The starting design is a 68-residue minibinder against a DUF2505 domain-containing protein from Nocardioides. All structures and binding outcomes here come from computational prediction, and none is an experimental measurement.

Target: MATRLTHDMPYDATPEQVSAMLDDVAFREAVCDRQGATHHEVSIDGDDVRVEFGRRTRGLPGYATKIVGDEVTIVQTETWTSPTHADIRLEIPGKPGDVSGTIDLAEADGGGCVETVVFDIRVKVPVVGGKIEGLLKDMIRDGLRKEHEVGRERLG

Starting design: DDDDDDDDDDAFFDYKDGNAVFAILALAQAVQTFKKKAENSPDDAKKYEKFEKLLIRYLEKAEAARSQ

Modelled complex:
């Protein structure tokens, strides 16, 4: 059974302004930096967004780090099927995790915009997959809070 | 017992760090890899047991921390 995350990000901006922000490479890079990425590479090509970024795995003992390294790479891909809707996926290559969902931009009451991100999080690891899903959910929610901070600084 | 010199197990692990899940995912991948190889390699069987213990310990501490 997958774990679901839903996160709303309201902005004092129109859906068109939010869409333009999400189409801006500099914004995507700023989000990665705010989220503590060790490195990032952003590519936006028409309706396709690809964000590759590294996250440190600090806290492993030396014998573990020698085998698994001290960093993982995450690849976020989005396909925008309209200016207000995308399919989104987070891939952690070589690691057991399937994180996919949607981004929706909607006009809010009173003339602003709400960006809503929904993820279904599945970790296929016997016995402990559900515990890992919960940790992923918390990490992703924190990352979206950071994105929201950057967006508000830009738009408002 | 024979893991004692490698068993500085919690010195740098920040259970409240949002990056804790990436360490745990890396351990989970390693455990799966060593488990598959364990039937044909005593060394990989030992690594499987060592990394499984580490994975479980880190999961327990991370989960306890997230409840706050």
């Amino acid at each position: 059974m997958a774990t679901r995350l839903t996160h709303d990000m309201p902005y004092d901006a129109t859906p068109e302004q939010v869409s333009a922000m999400l189409d801006d490479v500099a914004f995507r890079e700023a989000v990665c930096d705010r989220q503590g990425a060790t490195h990032h590479e952003v590519s936006i090509d028409g309706d396709d967004v690809r964000v590759e970024f590294g996250r440190r795995t600090r806290g492993l003992p030396g014998y573990a780090t020698k085998i698994v390294g001290d960093e993982v790479t995450i690849v976020q891909t989005e396909t925008w099927t309209s200016p207000t809707h995308a399919d989104i996926r987070l891939e952690i290559p070589g690691k057991p995790g399937d994180v996919s969902g949607t981004i929706d931009l909607a006009e809010a009451d009173g003339g602003g915009c709400v960006e809503t991100v929904v993820f279904d999080i599945r970790v296929k690891v016997p016995v402990v997959g559900g515990k890992i899903e919960g940790l992923l959910k918390d990490m992703i929610r924190d990352g979206l809070r950071k994105e929201h901070e950057v967006g508000r600084e830009r738009l408002g | 017992d024979d893991d004692d010199d490698d068993d500085d197990d919690d010195a740098f692990f920040d259970y409240k760090d949002g990056n804790a899940v990436f360490a745990i995912l890396a351990l989970a991948q390693a455990v799966q890899t060593f488990k598959k190889k364990a039937e044909n390699s005593p060394d990989d069987a030992k690594k499987y047991e060592k990394f499984e213990k580490l994975l479980i310990r880190y999961l327990e501490k991370a989960e306890a921390a997230r409840s706050q």

The binder meets the target with its second and third helices. On the second, V21, F22, I24 and L25 lie against a hydrophobic surface that includes target V72, I74, I132, L135, L136 and M139, while N19 hydrogen-bonds to target R55. On the third, F51 rests against target Y63, A64 and I67, Y58 hydrogen-bonds to the backbone of target G59, and R66 forms a salt bridge with target D138.

## Design 1: position 30

The change is A to L at position 30, in the second helix, where alanine only grazes target V68. The design is predicted to bind better and becomes the best design so far. L30 reaches target A64, I67 and V68, probably covering a hydrophobic patch that alanine is too short to fill.

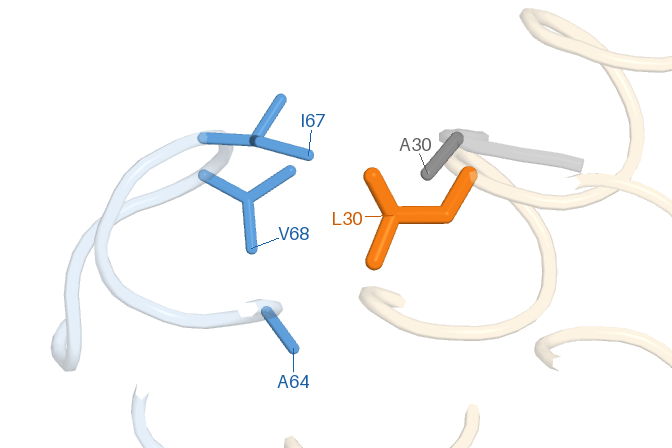
A to L at position 30 beside target A64, I67 and V68, with the old side chain gray, the new one orange and target residues blue. Throughout, dashed lines are the polar contacts of just the one model drawn; the text goes by what most predictions agree on, which may be fewer bonds.

## Design 2: positions 22, 23 and 34

The second helix takes F to L at position 22, A to E at position 23 and F to Y at position 34. F22 touches target R55, T57, V72, I74 and M139, A23 touches target T57 and L60, and F34 touches target I67.

Predicted binding improves, and all three changes carry forward into the new best design so far. L22 keeps the old contacts except T57, and Y34 stays against I67. E23 adds hydrogen bonds to the backbone of target R58 and G59. Anchoring that loop is a plausible benefit, but the credit cannot be divided among the changes.

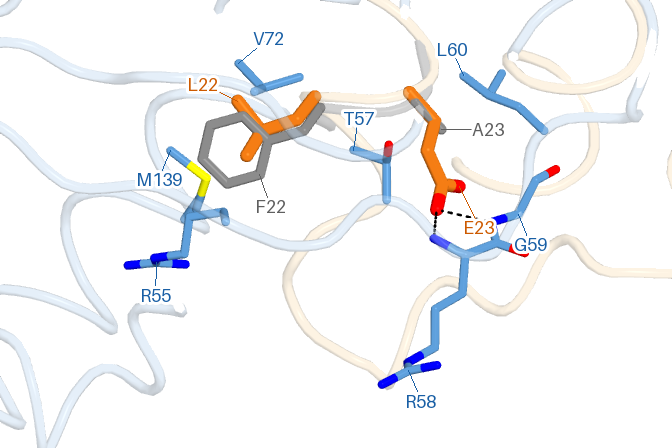
F to L at position 22 and A to E at position 23, with target R55, T57, R58, G59, L60, V72 and M139.

## Design 3: position 4

D to E at position 4 alters a loop residue with no lasting target contact. Predicted binding is about the same, and the change is not kept. E4 has the same charge and is equally uninvolved in the interface.

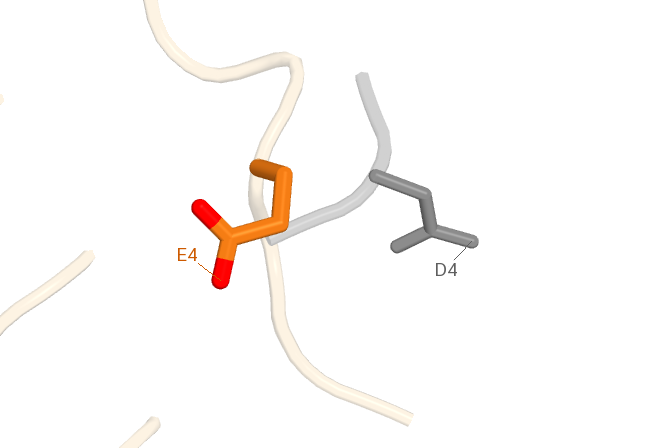
D to E at position 4, with no target residue near enough to draw.

## Design 4: position 58

Y to I at position 58 replaces a third-helix residue that lies against target G59 and hydrogen-bonds to its backbone. This design is predicted to bind worse and is set aside. I58 only brushes target G59 and L60, and the hydrogen bond is gone. A short, branched side chain probably covers this loop less well than a flat ring.

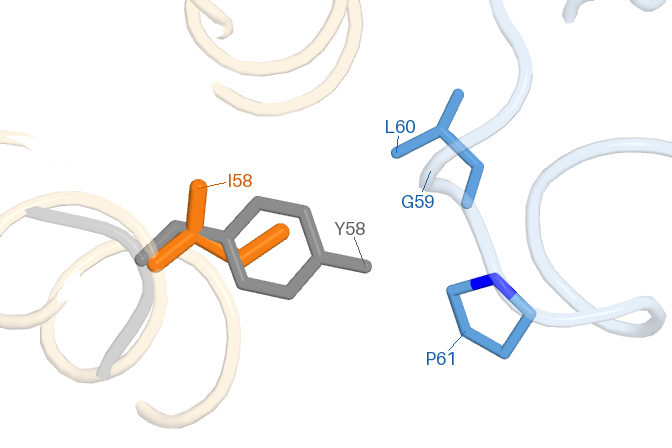
Y to I at position 58, beside target G59, L60 and P61.

## Design 5: position 50

The change is K to M at position 50, where the third-helix lysine rests against target Y63. The prediction hardly moves, so lysine stays. M50 makes the same contact, suggesting that it depends on the side chain's nonpolar length more than on charge.

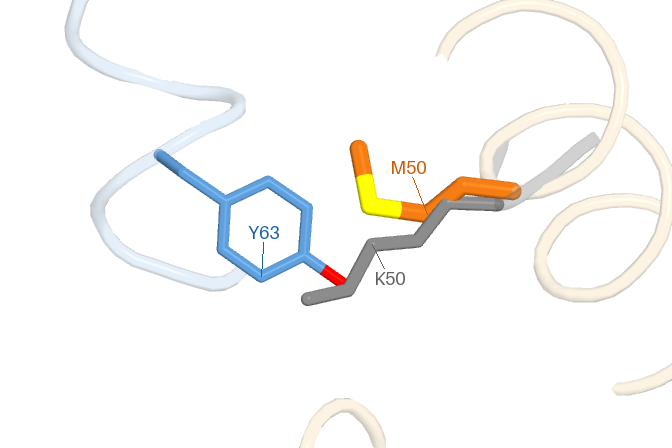
K to M at position 50, beside target Y63.

## Design 6: positions 4, 40 and 47

This design combines D to E at position 4, N to T at position 40 and K to L at position 47. None of the old residues touches the target consistently. It is predicted to bind about as well as the best design so far, which stands. L47 skims target Y63 and the others remain out of contact, so the interface gains little.

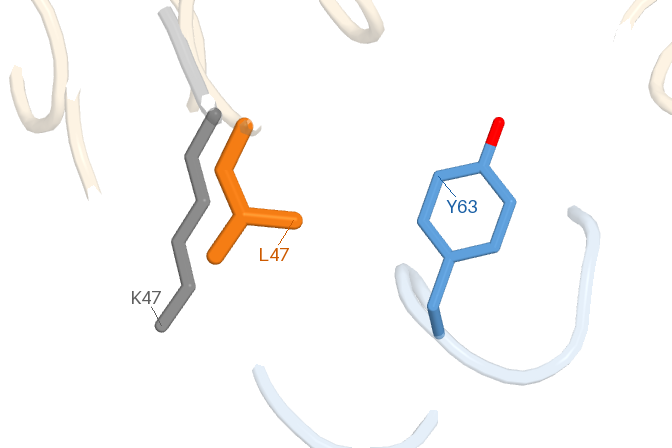
K to L at position 47, beside target Y63.

## Design 7: positions 25, 59 and 66

The changes are L to F at position 25, L to I at position 59 and R to Q at position 66. L25 sits among target K95, P96, I132 and L136, and L59 touches target V128. R66 lies against target L135 and pairs with D138.

The design is predicted to bind far worse and is dropped. F25 additionally reaches target I92, G97 and V123, and I59 adds target K131. Q66 replaces the salt bridge with a hydrogen bond, while binder N19 loses its bond to target R55. Crowding by the ring or loss of the charge pair could be responsible, but neither is tested alone.

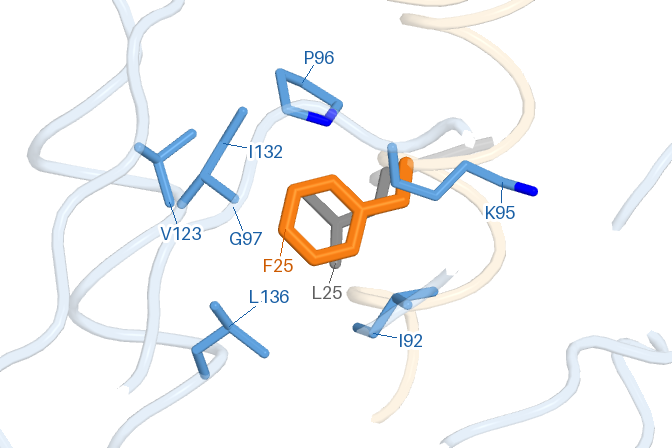
L to F at position 25, among target I92, K95, P96, G97, V123, I132 and L136.

## Design 8: positions 24, 50 and 51

Here the binder takes I to T at position 24, K to Q at position 50 and F to L at position 51. I24 touches target I132, K50 touches target Y63, and F51 spans target Y63, A64 and I67.

Predicted binding is much worse, and none of the changes is kept. T24 still meets I132, but Q50 loses its contact and L51 only grazes Y63. Binder D9 also lets go of Y63. Uncovering this target helix is a likely cost, though the more polar T24 may contribute too.

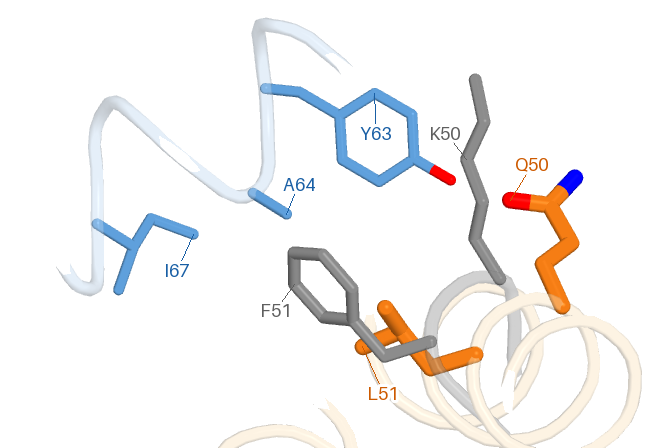
F to L at position 51 and K to Q at position 50, with target Y63, A64 and I67.

## Design 9: positions 19, 22 and 58

The changes are N to Q at position 19, L to Y at position 22 and Y to S at position 58. N19 hydrogen-bonds to target R55 and the R56 backbone, L22 touches target R55, V72, I74 and M139, and Y58 holds target G59.

The combination is predicted to bind worse and is discarded. Q19 keeps the hydrogen bonds and Y22 keeps the same neighbors, but S58 no longer reaches the target. That loss echoes design 4, although the other changes cannot be cleared.

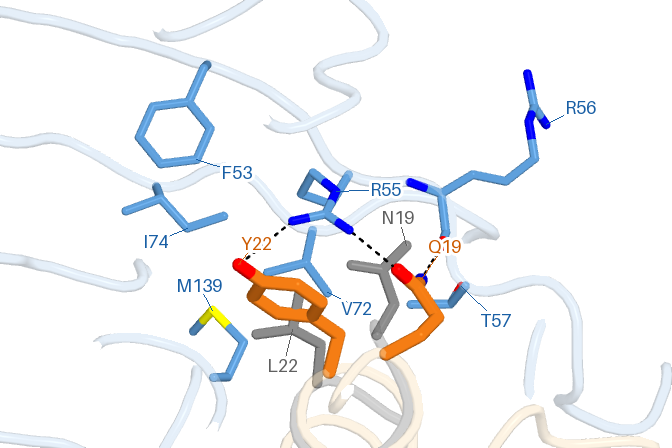
L to Y at position 22 and N to Q at position 19, with target R55, R56, V72, I74 and M139.

## Design 10: position 63

E to L at position 63 replaces a third-helix residue in light contact with target K131 and L135. Predicted binding stays level, and glutamate remains. L63 sits more firmly against both residues, a gain perhaps offset by giving up a negative charge near the lysine.

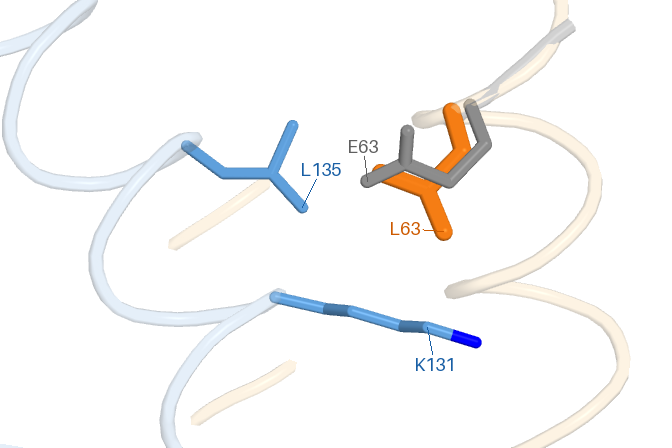
E to L at position 63, beside target K131 and L135.

## Design 11: position 23

The change is E to H at position 23. The glutamate touches target T57, G59 and L60 and hydrogen-bonds to the backbone of R58 and G59. With histidine, the design is predicted to bind worse, so E23 is retained. H23 keeps the packing and the G59 bond but loses the R58 bond. A carboxylate probably suits this loop better because it can accept hydrogen bonds from neighboring backbone amides at once.

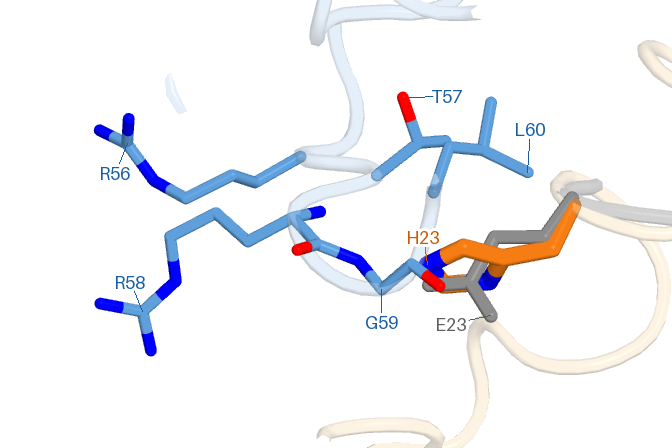
E to H at position 23, along target R56, T57, R58, G59 and L60.

## Design 12: position 30

L to I at position 30 reshapes the side chain covering target A64, I67 and V68. There is no clear difference in predicted binding, and leucine stays. I30 touches only I67, but binder A26 now meets target V68, which may compensate. The site seems to welcome hydrophobic bulk without demanding one shape.

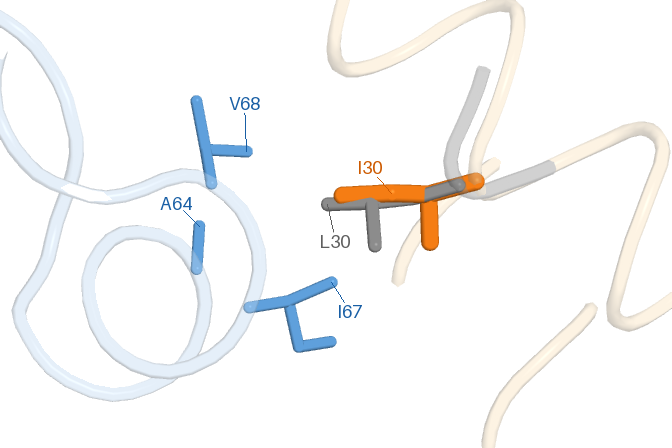
L to I at position 30, beside target A64, I67 and V68.

## Design 13: position 12

The change is F to L at position 12, a loop residue lying against target G59. The design is predicted to bind about equally well and is not adopted. L12 keeps the contact, which apparently needs no ring.

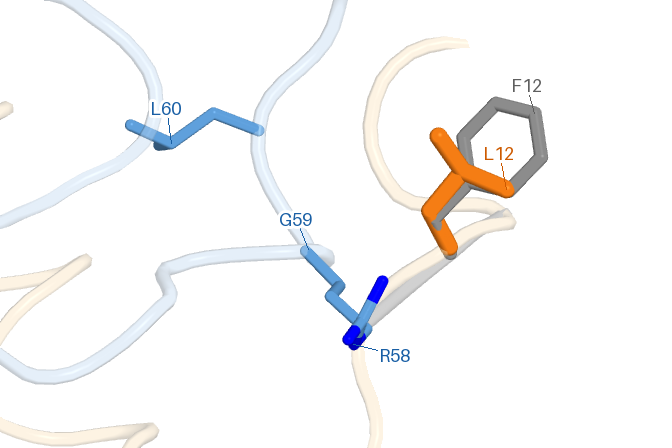
F to L at position 12, beside target R58, G59 and L60.

## Design 14: position 19

N to E at position 19 replaces the second-helix residue that hydrogen-bonds to target R55 and the R56 backbone. Binding is predicted to be worse, so asparagine stays. Despite the neighboring arginines, E19 forms no salt bridge and only skims R56. The site probably rewards an amide, which can both donate and accept hydrogen bonds, over simple charge matching.

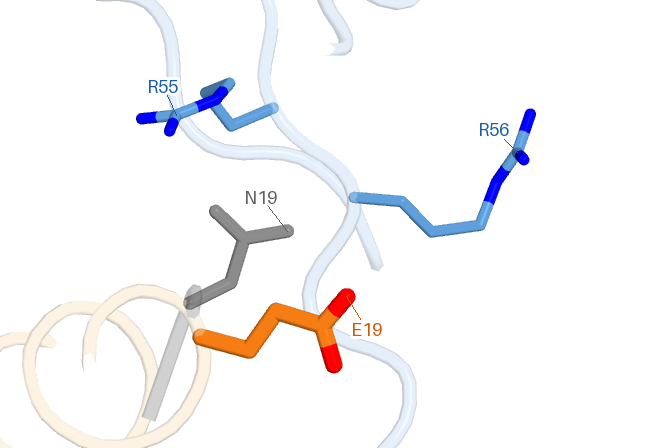
N to E at position 19, beside target R55 and R56.

## Design 15: position 62

The change is A to F at position 62, where the third helix meets target L135. The design is predicted to bind worse and is not carried forward. F62 finds no partner beyond L135, and binder Y15 loses its hydrogen bond to target D138. The ring may be too bulky for the space, disturbing its neighbors.

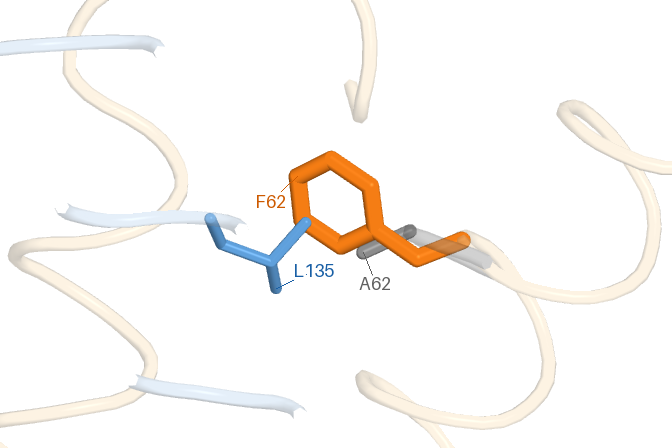
A to F at position 62, beside target L135.

## Design 16: position 12

F to Y at position 12 adds a hydroxyl to the loop ring resting against target G59. Predicted binding is essentially unchanged, and phenylalanine remains. Y12 makes the same contact, with no new hydrogen bond to the target.

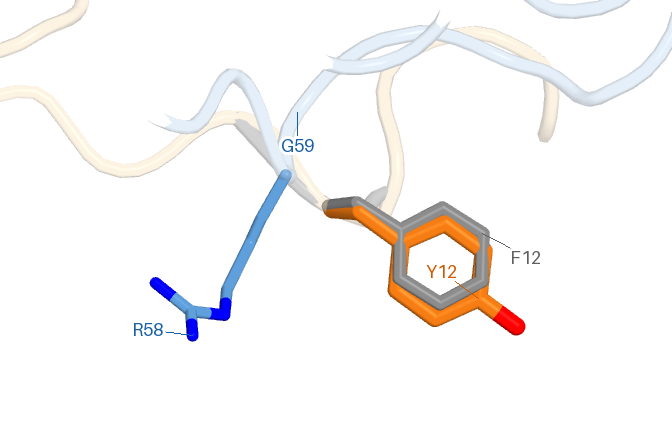
F to Y at position 12, beside target R58 and G59.

## Design 17: position 50

K to H at position 50 replaces the lysine lying against target Y63. This design is predicted to bind much like the best design so far, which stays in place. H50 keeps the contact and adds a hydrogen bond to Y63, while binder F51 loses touch with target A64. These effects may cancel.

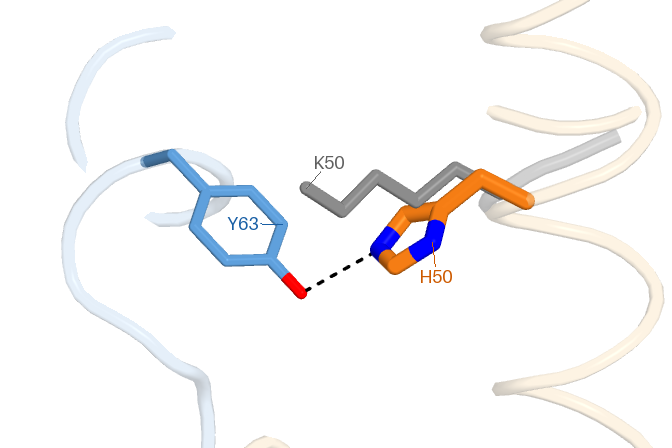
K to H at position 50, beside target Y63.

## Design 18: positions 22, 30 and 34

The changes are L to F at position 22, L to A at position 30 and Y to F at position 34, all restoring starting residues. L22 touches target R55, V72, I74 and M139, L30 covers target A64, I67 and V68, and Y34 touches target I67.

The design is predicted to bind worse and is set aside. F22 adds target I92 and F34 keeps I67, but A30 merely brushes V68. Given design 1, the uncovered patch is the likeliest cause. E23 alone does not sustain the full predicted gain.

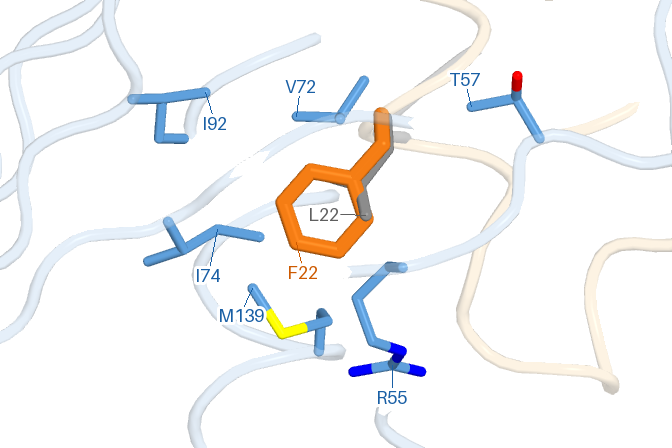
L to F at position 22, with target R55, T57, V72, I74, I92 and M139.

## Design 19: position 58

Y to F at position 58 removes the hydroxyl from the ring that touches target G59 and hydrogen-bonds to its backbone. Predicted binding is about the same, and tyrosine stays. F58 lies against target G59 and L60 without the hydrogen bond. Alongside the isoleucine and serine designs, this suggests that the ring matters more than the hydroxyl.

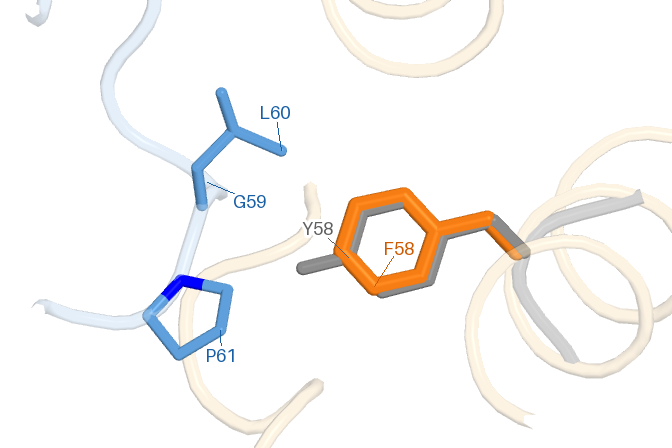
Y to F at position 58, beside target G59, L60 and P61.

## The resulting design and its interface

The best design overall is design 2, carrying L22, E23, L30 and Y34. It is predicted to bind better than the start, and its interface is modelled with confidence.

Final design: DDDDDDDDDDAFFDYKDGNAVLEILALAQLVQTYKKKAENSPDDAKKYEKFEKLLIRYLEKAEAARSQ

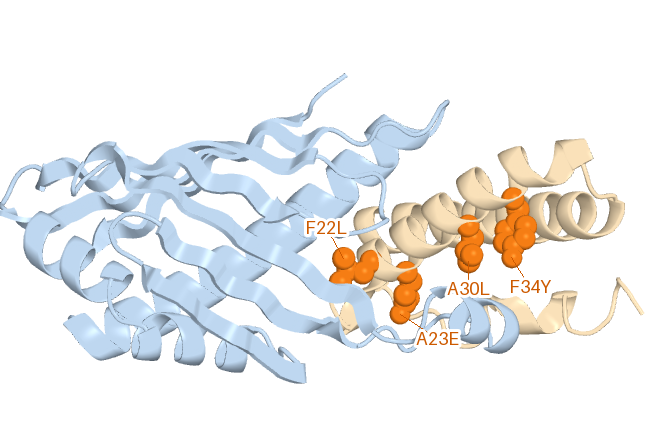
The final complex, with the target pale blue, the binder pale orange and the side chains that differ from the start as orange spheres.

The predictions favor a hydrophobic second helix, with binder V21, L22, I24 and L25 covering the surface around target I74, I132, L136 and M139. Binder position 30 needs leucine or isoleucine, rather than alanine, at the target helix bearing I67. Target R55 through L60 calls for particular side chains on the binder: an amide at 19 and glutamate at 23 for hydrogen bonding, and an aromatic ring at 58.

The predictions disfavor glutamate at binder position 19, histidine at 23, isoleucine at 58 and a bulky ring at 62. Binder I24, L25, F51, L59 and R66 are prudent to keep, since designs altering them are predicted to bind far worse, though only combined changes test them. Binder positions 4, 12 and 63 tolerate the substitutions tried, as does 50 with methionine or histidine, but extra contacts at these margins bring no predicted gain.